Side-chain swaps in a nanobody against BolA-like protein

The target is BolA-like protein, possibly a single domain of it: MSRIERIQEKLSVLKPHFQEIIDESYKHASHYDGIHSHIKIRIAAETLQGKSLIVSHRTINNLLADEFNSGLHALSIEVI

The starting nanobody, numbered sequentially like the target, is: EVQLVESGGGLVQAGGSLRLSCVASGITVEDSLLAWYRQPPGNERDWVATILEDLTVYADSVKGRFTVSRDNAKNTLYLQMNSLEPEDTATYYCWDPWDNIWGQGTLVTVSS

Backbone model:
Amino acid sequence: MSRIERIQEKLSVLKPHFQEIIDESYKHASHYDGIHSHIKIRIAAETLQGKSLIVSHRTINNLLADEFNSGLHALSIEVI
Amino acid sequence: EVQLVESGGGLVQAGGSLRLSCVASGITVEDSLLAWYRQPPGNERDWVATILEDLTVYADSVKGRFTVSRDNAKNTLYLQMNSLEPEDTATYYCWDPWDNIWGQGTLVTVSS
């Protein structure tokens, strides 16, 4: 599975009614790349409603912890 | 006060099975987002599985071999581990990301 597909599968536990996973690796090509090394996630889910941004970010970062061990360099999260 | 206590670890032969327990207090397992992690000796913690309500997602390395379940009456989360391999050797932790509470861990050793 690709990184994008793995992220989609892991985020499904949150039952999002909206999610968008955006590859931003091209914005950092001057340093060095890896396919999908810089990812932005936009997500809306009832399971995150009422949680602080800190809690929501911690939840998503930990769902994706394996990706940071396998080449994800940066993750940006927007909770809608 | 949220507390998570893992148990059920031990020594098991490759190909064997083991069930881990995570007893919770201060939260209701039925309504909580909870995760299993493992830390192989000398390595970082690796994600294993996450459960919320009726949905569970698994790391690729354990998919099809490990199953998360709950006993709501005992407020307990389980990890059923089948077809164990030496690479599954680790200290296993349950984690409550919403409260940022970890259990103390339970050691699983898989011998060949």

Every structure and binding outcome here is a computed prediction, and nothing has been measured.

The first mutant is T50→E, in CDR2, where the binder's threonine rests against target L63. It is predicted to stick to the target far worse than the starting design. No reliable bound arrangement emerges, so the glutamate's contacts are unknown. A likely reason is that a longer, charged side chain must shed water beside a leucine that offers nothing in return. The starting sequence remains the working design.

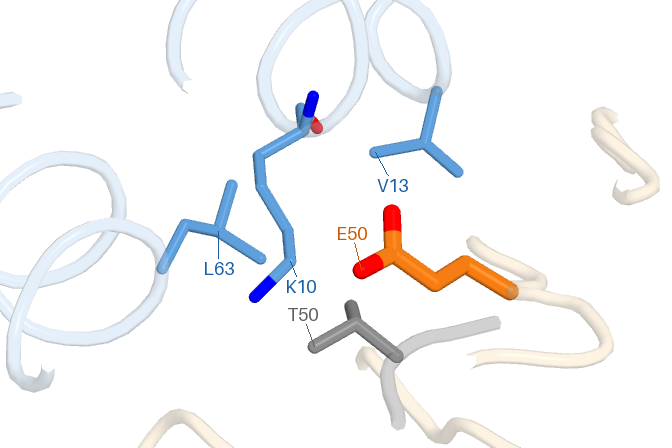
T50→E is shown with target K10, V13 and L63, with the old side chain in gray, the new one in orange and target residues in blue. Here and below, any dashes link polar atoms that lie close in one sampled model; some don't hold up in repeat predictions, and the text doesn't count them.

W98→F changes a CDR3 tryptophan that lies against target K51 and V55 and hydrogen-bonds to target T59. No effect on affinity is expected. The phenylalanine cannot make that hydrogen bond, but it touches target L48, K51, V55 and T59, while binder L33 picks up target L14. Aromatic packing may matter more here than the bond. The working design keeps W98.

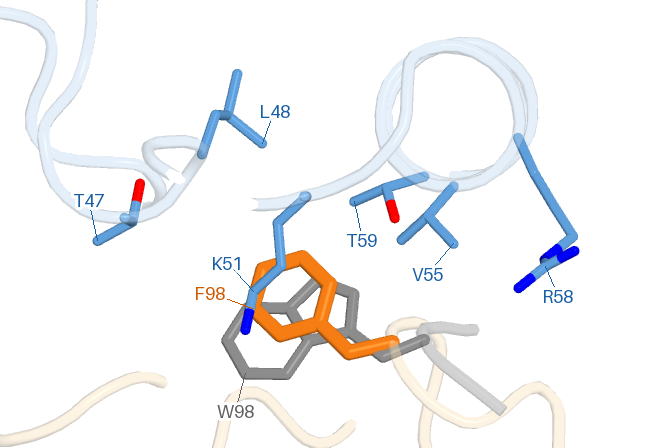
W98→F is shown with target T47, L48, K51, V55, R58 and T59.

D54→E lengthens a CDR2 aspartate that forms a salt bridge with target K15. Under this swap, interaction with the target should be essentially unaffected, according to the prediction. Glutamate makes the same bridge, and a flexible lysine on a loop can probably accommodate either length. D54 stays.

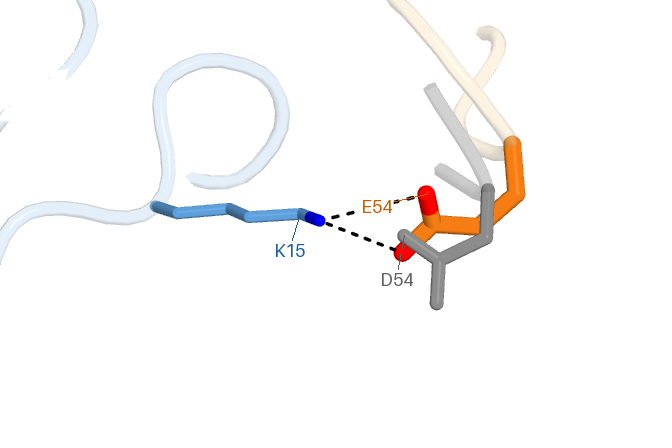
D54→E is shown with target K15.

L52→V shortens a CDR2 leucine in contact with target T47. The computed call is worse binding than the working design. The mutant has no dependable placement on the target, which limits interpretation, but valine may be too short to reach the surface that leucine covers. The swap is dropped.

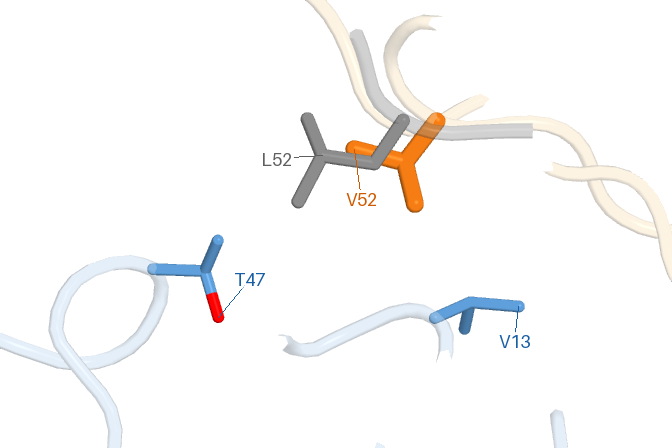
L52→V is shown with target V13 and T47.

The binder is next changed by V57→Y, at a CDR2 valine that sits against K10 and V13 on a target helix. What follows for predicted binding is impairment. Again the complex is too uncertain to read contacts from. Plausibly, a tyrosine ring needs more room than the helix leaves at this spot. V57 is retained.

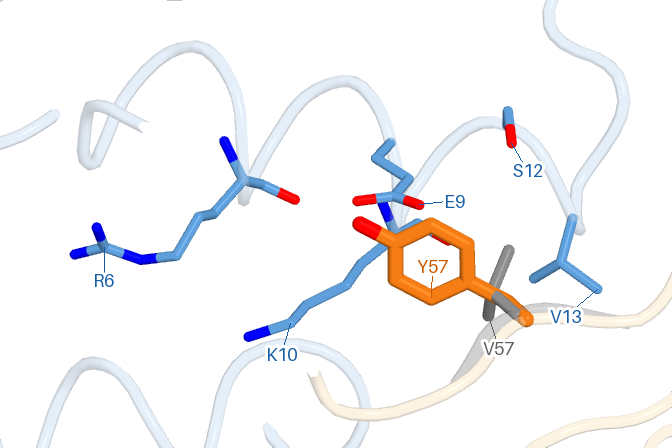
V57→Y is overlaid on the working design's pose, with target R6, E9, K10, S12 and V13.

L52→F puts a ring in place of the binder leucine that touches target T47. The modelled outcome for engagement of the target is an improvement. F52 keeps T47 and also reaches target K15. Binder E53 now leans on K15 too, and binder W98 trades target V55 for T47. Taken with the valine result, this suggests that the position rewards a hydrophobic side chain large enough to span these target loop and helix residues. L52→F enters the working design.

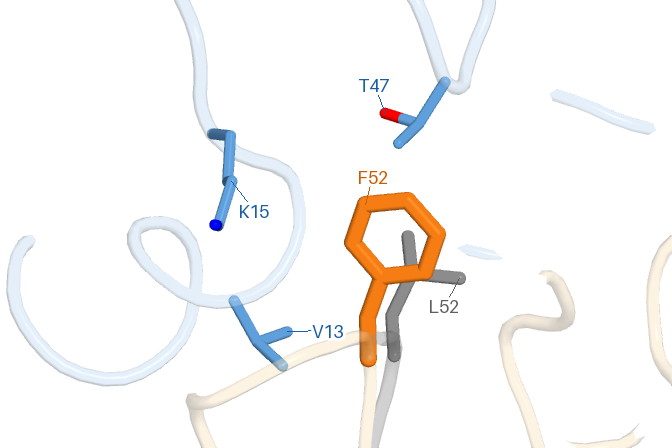
L52→F is shown with target V13, K15 and T47.

P97→V replaces a CDR3 proline whose backbone hydrogen-bonds to target R58. The mutant is predicted to hold the target better than the working design. Valine preserves the bond and adds packing against R58. Binder W47 gains target D66, binder T50 hydrogen-bonds to target N62, and binder W98 regains target V55. Meanwhile, binder L33, Y37 and F52 give up packing on target T59, N62 and K15, respectively. A compact branched side chain may fit this helix well, and removing the proline ring may let the loop settle differently. The swap is carried forward.

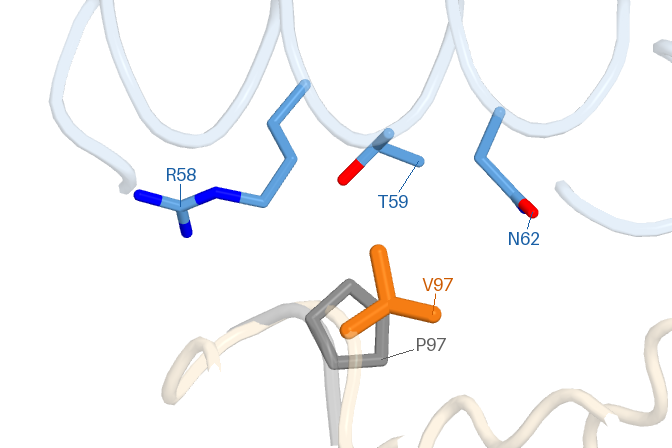
P97→V is shown with target R58, T59 and N62.

Y58→F/W95→N alters two binder residues at once: the CDR2 tyrosine only grazes target K10, while the CDR3 tryptophan lies against target R58 and N62. The expected effect on affinity is beneficial. F58 remains marginal, and N95 makes no consistent contact with the target. Binder L33, Y37 and W47 gain packing on target L14, N62 and L63, respectively. The contacts of binder W47 with target D66, T50 with N62, and V97 with R58 disappear. Removing a bulky ring might let the neighbours seat better, but neither swap is tested alone, so neither can take the credit. Both join the working design.

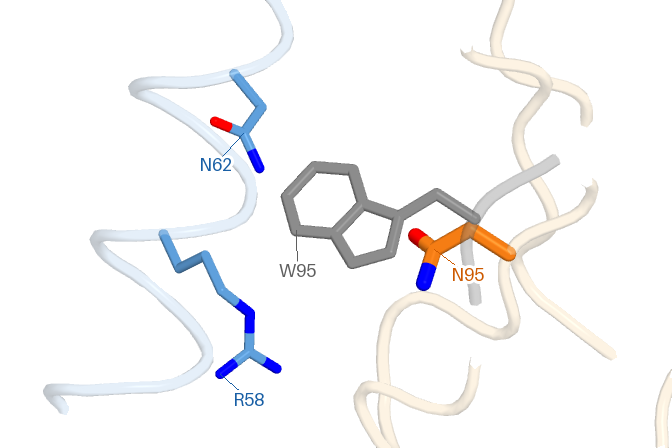
W95→N, one swap of the pair, is shown with target R58 and N62.

L55→M changes a CDR2 leucine that covers target V13 and K15. With this variant, the modelled interaction is neither favoured nor disfavoured. Methionine keeps those contacts and extends to target S12. Both side chains are hydrophobic and similar in size, and brushing a small polar residue probably adds little. L55 stays.

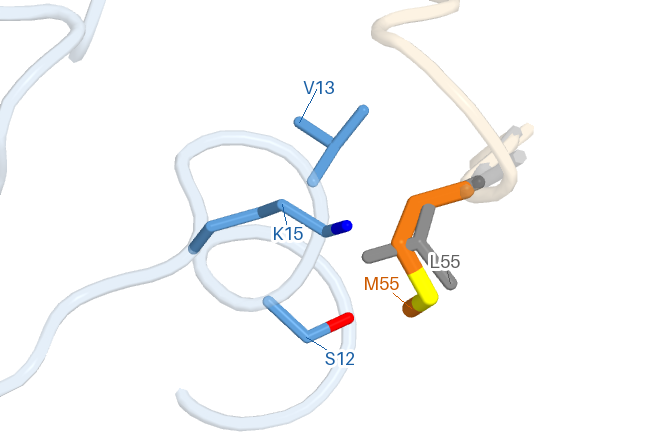
L55→M is shown with target S12, V13 and K15.

L33→F enlarges a CDR1 leucine that meets target L14. The predicted call on binding is worse. The ring touches a broader patch, made up of target V13, L14, T59 and L63, but its neighbours shift. Binder W47 moves from target L63 to A65 and D66, binder Y37 stops packing on target N62, and binder T50 exchanges packing on target V13 for a hydrogen bond to N62. The phenylalanine seems to gain its contacts by crowding out a better overall fit. The working design keeps L33.

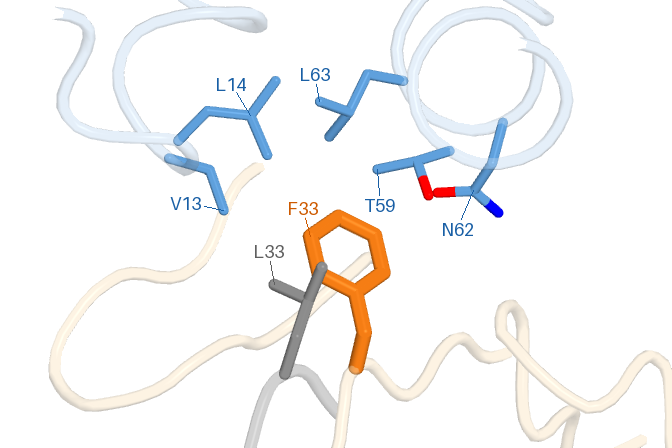
L33→F is shown with target V13, L14, T59, N62 and L63.

The binder is then changed by F52→V/F58→P, both in CDR2, where F52 spans target K15 and T47 and F58 just skims target K10. The predicted consequence is impaired binding. V52 touches only target V13, and P58 faintly meets target D66. Binder L33 slides from target L14 to T59, binder W47 leaves target K10 for A65 and D66, and binder Y37 loses its packing on target N62. The shorter reach at position 52 agrees with the earlier valine mutant, but proline could also distort the backbone, so the blame cannot be divided. Neither swap is kept.

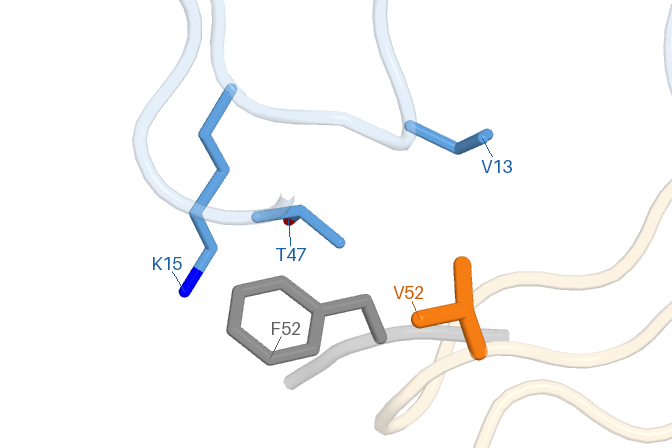
F52→V, one swap of the pair, is shown with target V13, K15 and T47.

T56→V replaces the hydroxyl with a methyl group on a CDR2 residue that is only in glancing contact with target V13. The computed outcome for engagement is no real change. Valine is just as peripheral, which probably explains the indifference. The salt bridge from binder D54 to target K15 also disappears, at no evident cost. T56 is retained.

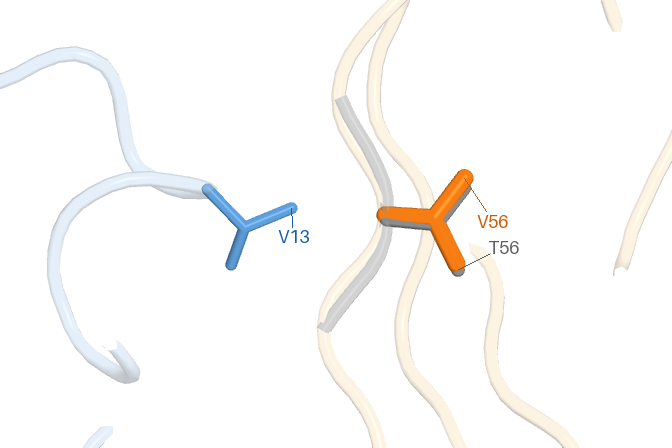
T56→V is shown with target V13.

V97→F enlarges the CDR3 valine, which in the current working design packs against target T59 and keeps its backbone hydrogen bond to target R58. This mutant is expected to stick less well than the working design. F97 holds both contacts and spreads onto target N62 and L63, while binder Y37 loses its packing on N62. As at binder position 33, a large ring appears to intrude on a surface that other residues already serve. V97 stays.

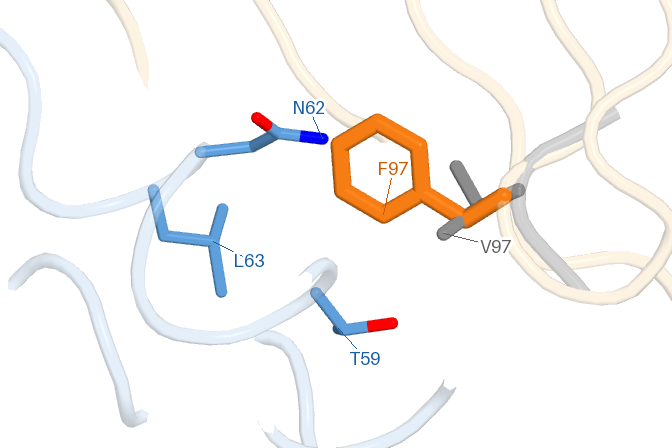
V97→F is shown with target T59, N62 and L63.

V97→I makes a smaller addition to the same binder valine, with its contacts to target R58 and T59. The prediction is for no appreciable effect on affinity. Isoleucine still rests on T59, although the backbone bond to R58 is no longer seen. Since phenylalanine keeps that bond and fares worse, a modest, branched shape looks more important than the bond itself. The working design is unchanged.

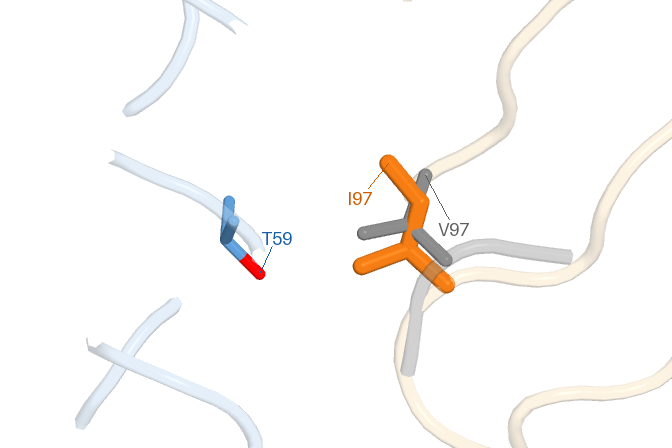
V97→I is shown with target T59.

T50→A trims the CDR2 threonine, which now nestles against both V13 and L63 of the target. Under this swap, the modelled interaction is disfavoured. Alanine scarcely reaches either residue, binder L33 loses target L14, and the bridge from binder D54 to target K15 is gone. Together with the glutamate result, this suggests a snug, mostly nonpolar site that alanine underfills and a long charged side chain cannot suit. T50 is kept.

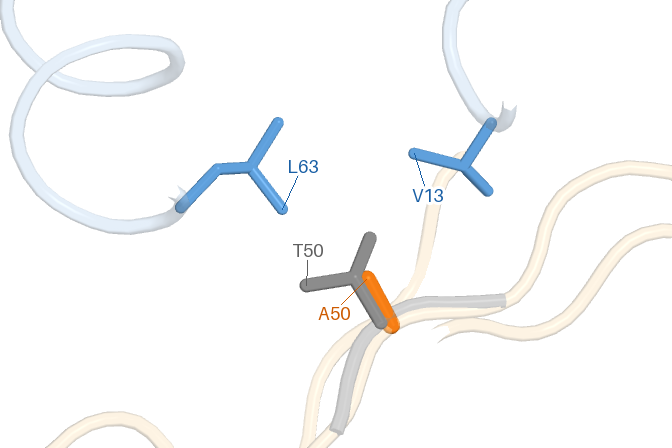
T50→A is shown with target V13 and L63.

D54→V removes the charge from the binder aspartate that pairs with target K15. The call on predicted binding is no difference. Valine has no lasting contact with the target. With aspartate, glutamate and valine all tolerated, the bridge looks dispensable, perhaps because it is exposed to water and binder E53 also pairs with K15. D54 stays.

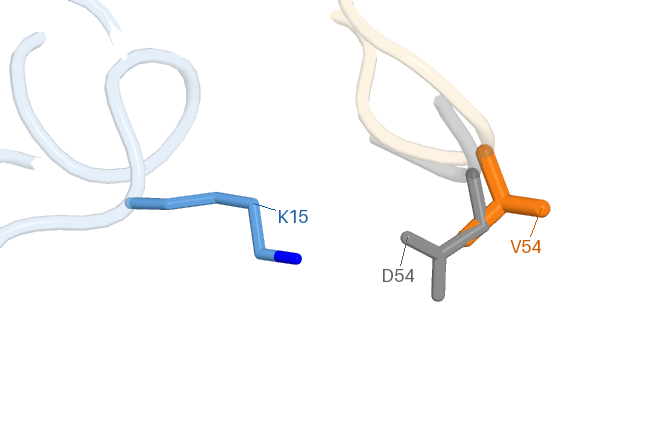
D54→V is shown with target K15.

The best design carries L52→F/Y58→F/W95→N/P97→V. It is predicted to bind far better than the starting nanobody, and its interface is modelled with confidence.

Its sequence is: EVQLVESGGGLVQAGGSLRLSCVASGITVEDSLLAWYRQPPGNERDWVATIFEDLTVFADSVKGRFTVSRDNAKNTLYLQMNSLEPEDTATYYCNDVWDNIWGQGTLVTVSS

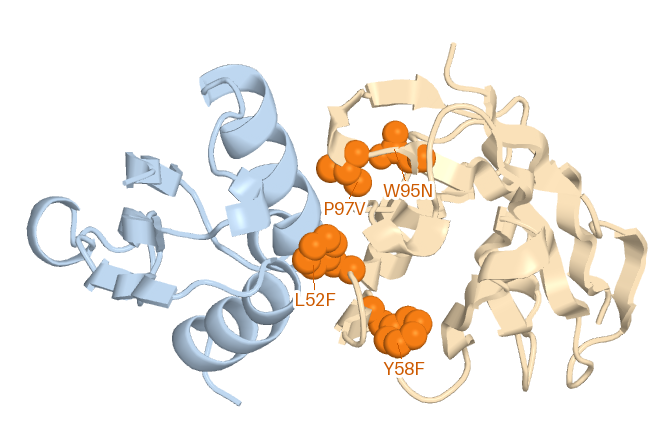
The whole final complex is shown with the target in pale blue, the binder in pale orange and the side chains that differ from the start as orange spheres.

For this target, the predictions favour closely sized, mostly nonpolar side chains over the patch formed by its V13, L14, T47, T59 and L63. On the binder, that means leucine at 33, threonine at 50, phenylalanine at 52, leucine or methionine at 55, valine at 57, valine or isoleucine at 97, and an aromatic ring at 98. Phenylalanine at 58 and asparagine at 95 are supported only as a pair. The binder's framework contributes as well, with Y37 on target N62, W47 on target K10 and L63, and salt bridges from D60 to target K10 and from K63 to target E9. Those residues are untested, as are binder E53 on target K15 and binder N100 on target R58. Binder positions 54 and 56 tolerate the swaps tried.

The predictions argue against aromatic rings at binder positions 33, 57 and 97, against shortening 50 or 52, and most strongly against glutamate at 50. A side chain that touches more of the target is not necessarily favoured, so each swap is best judged together with what happens to its neighbours.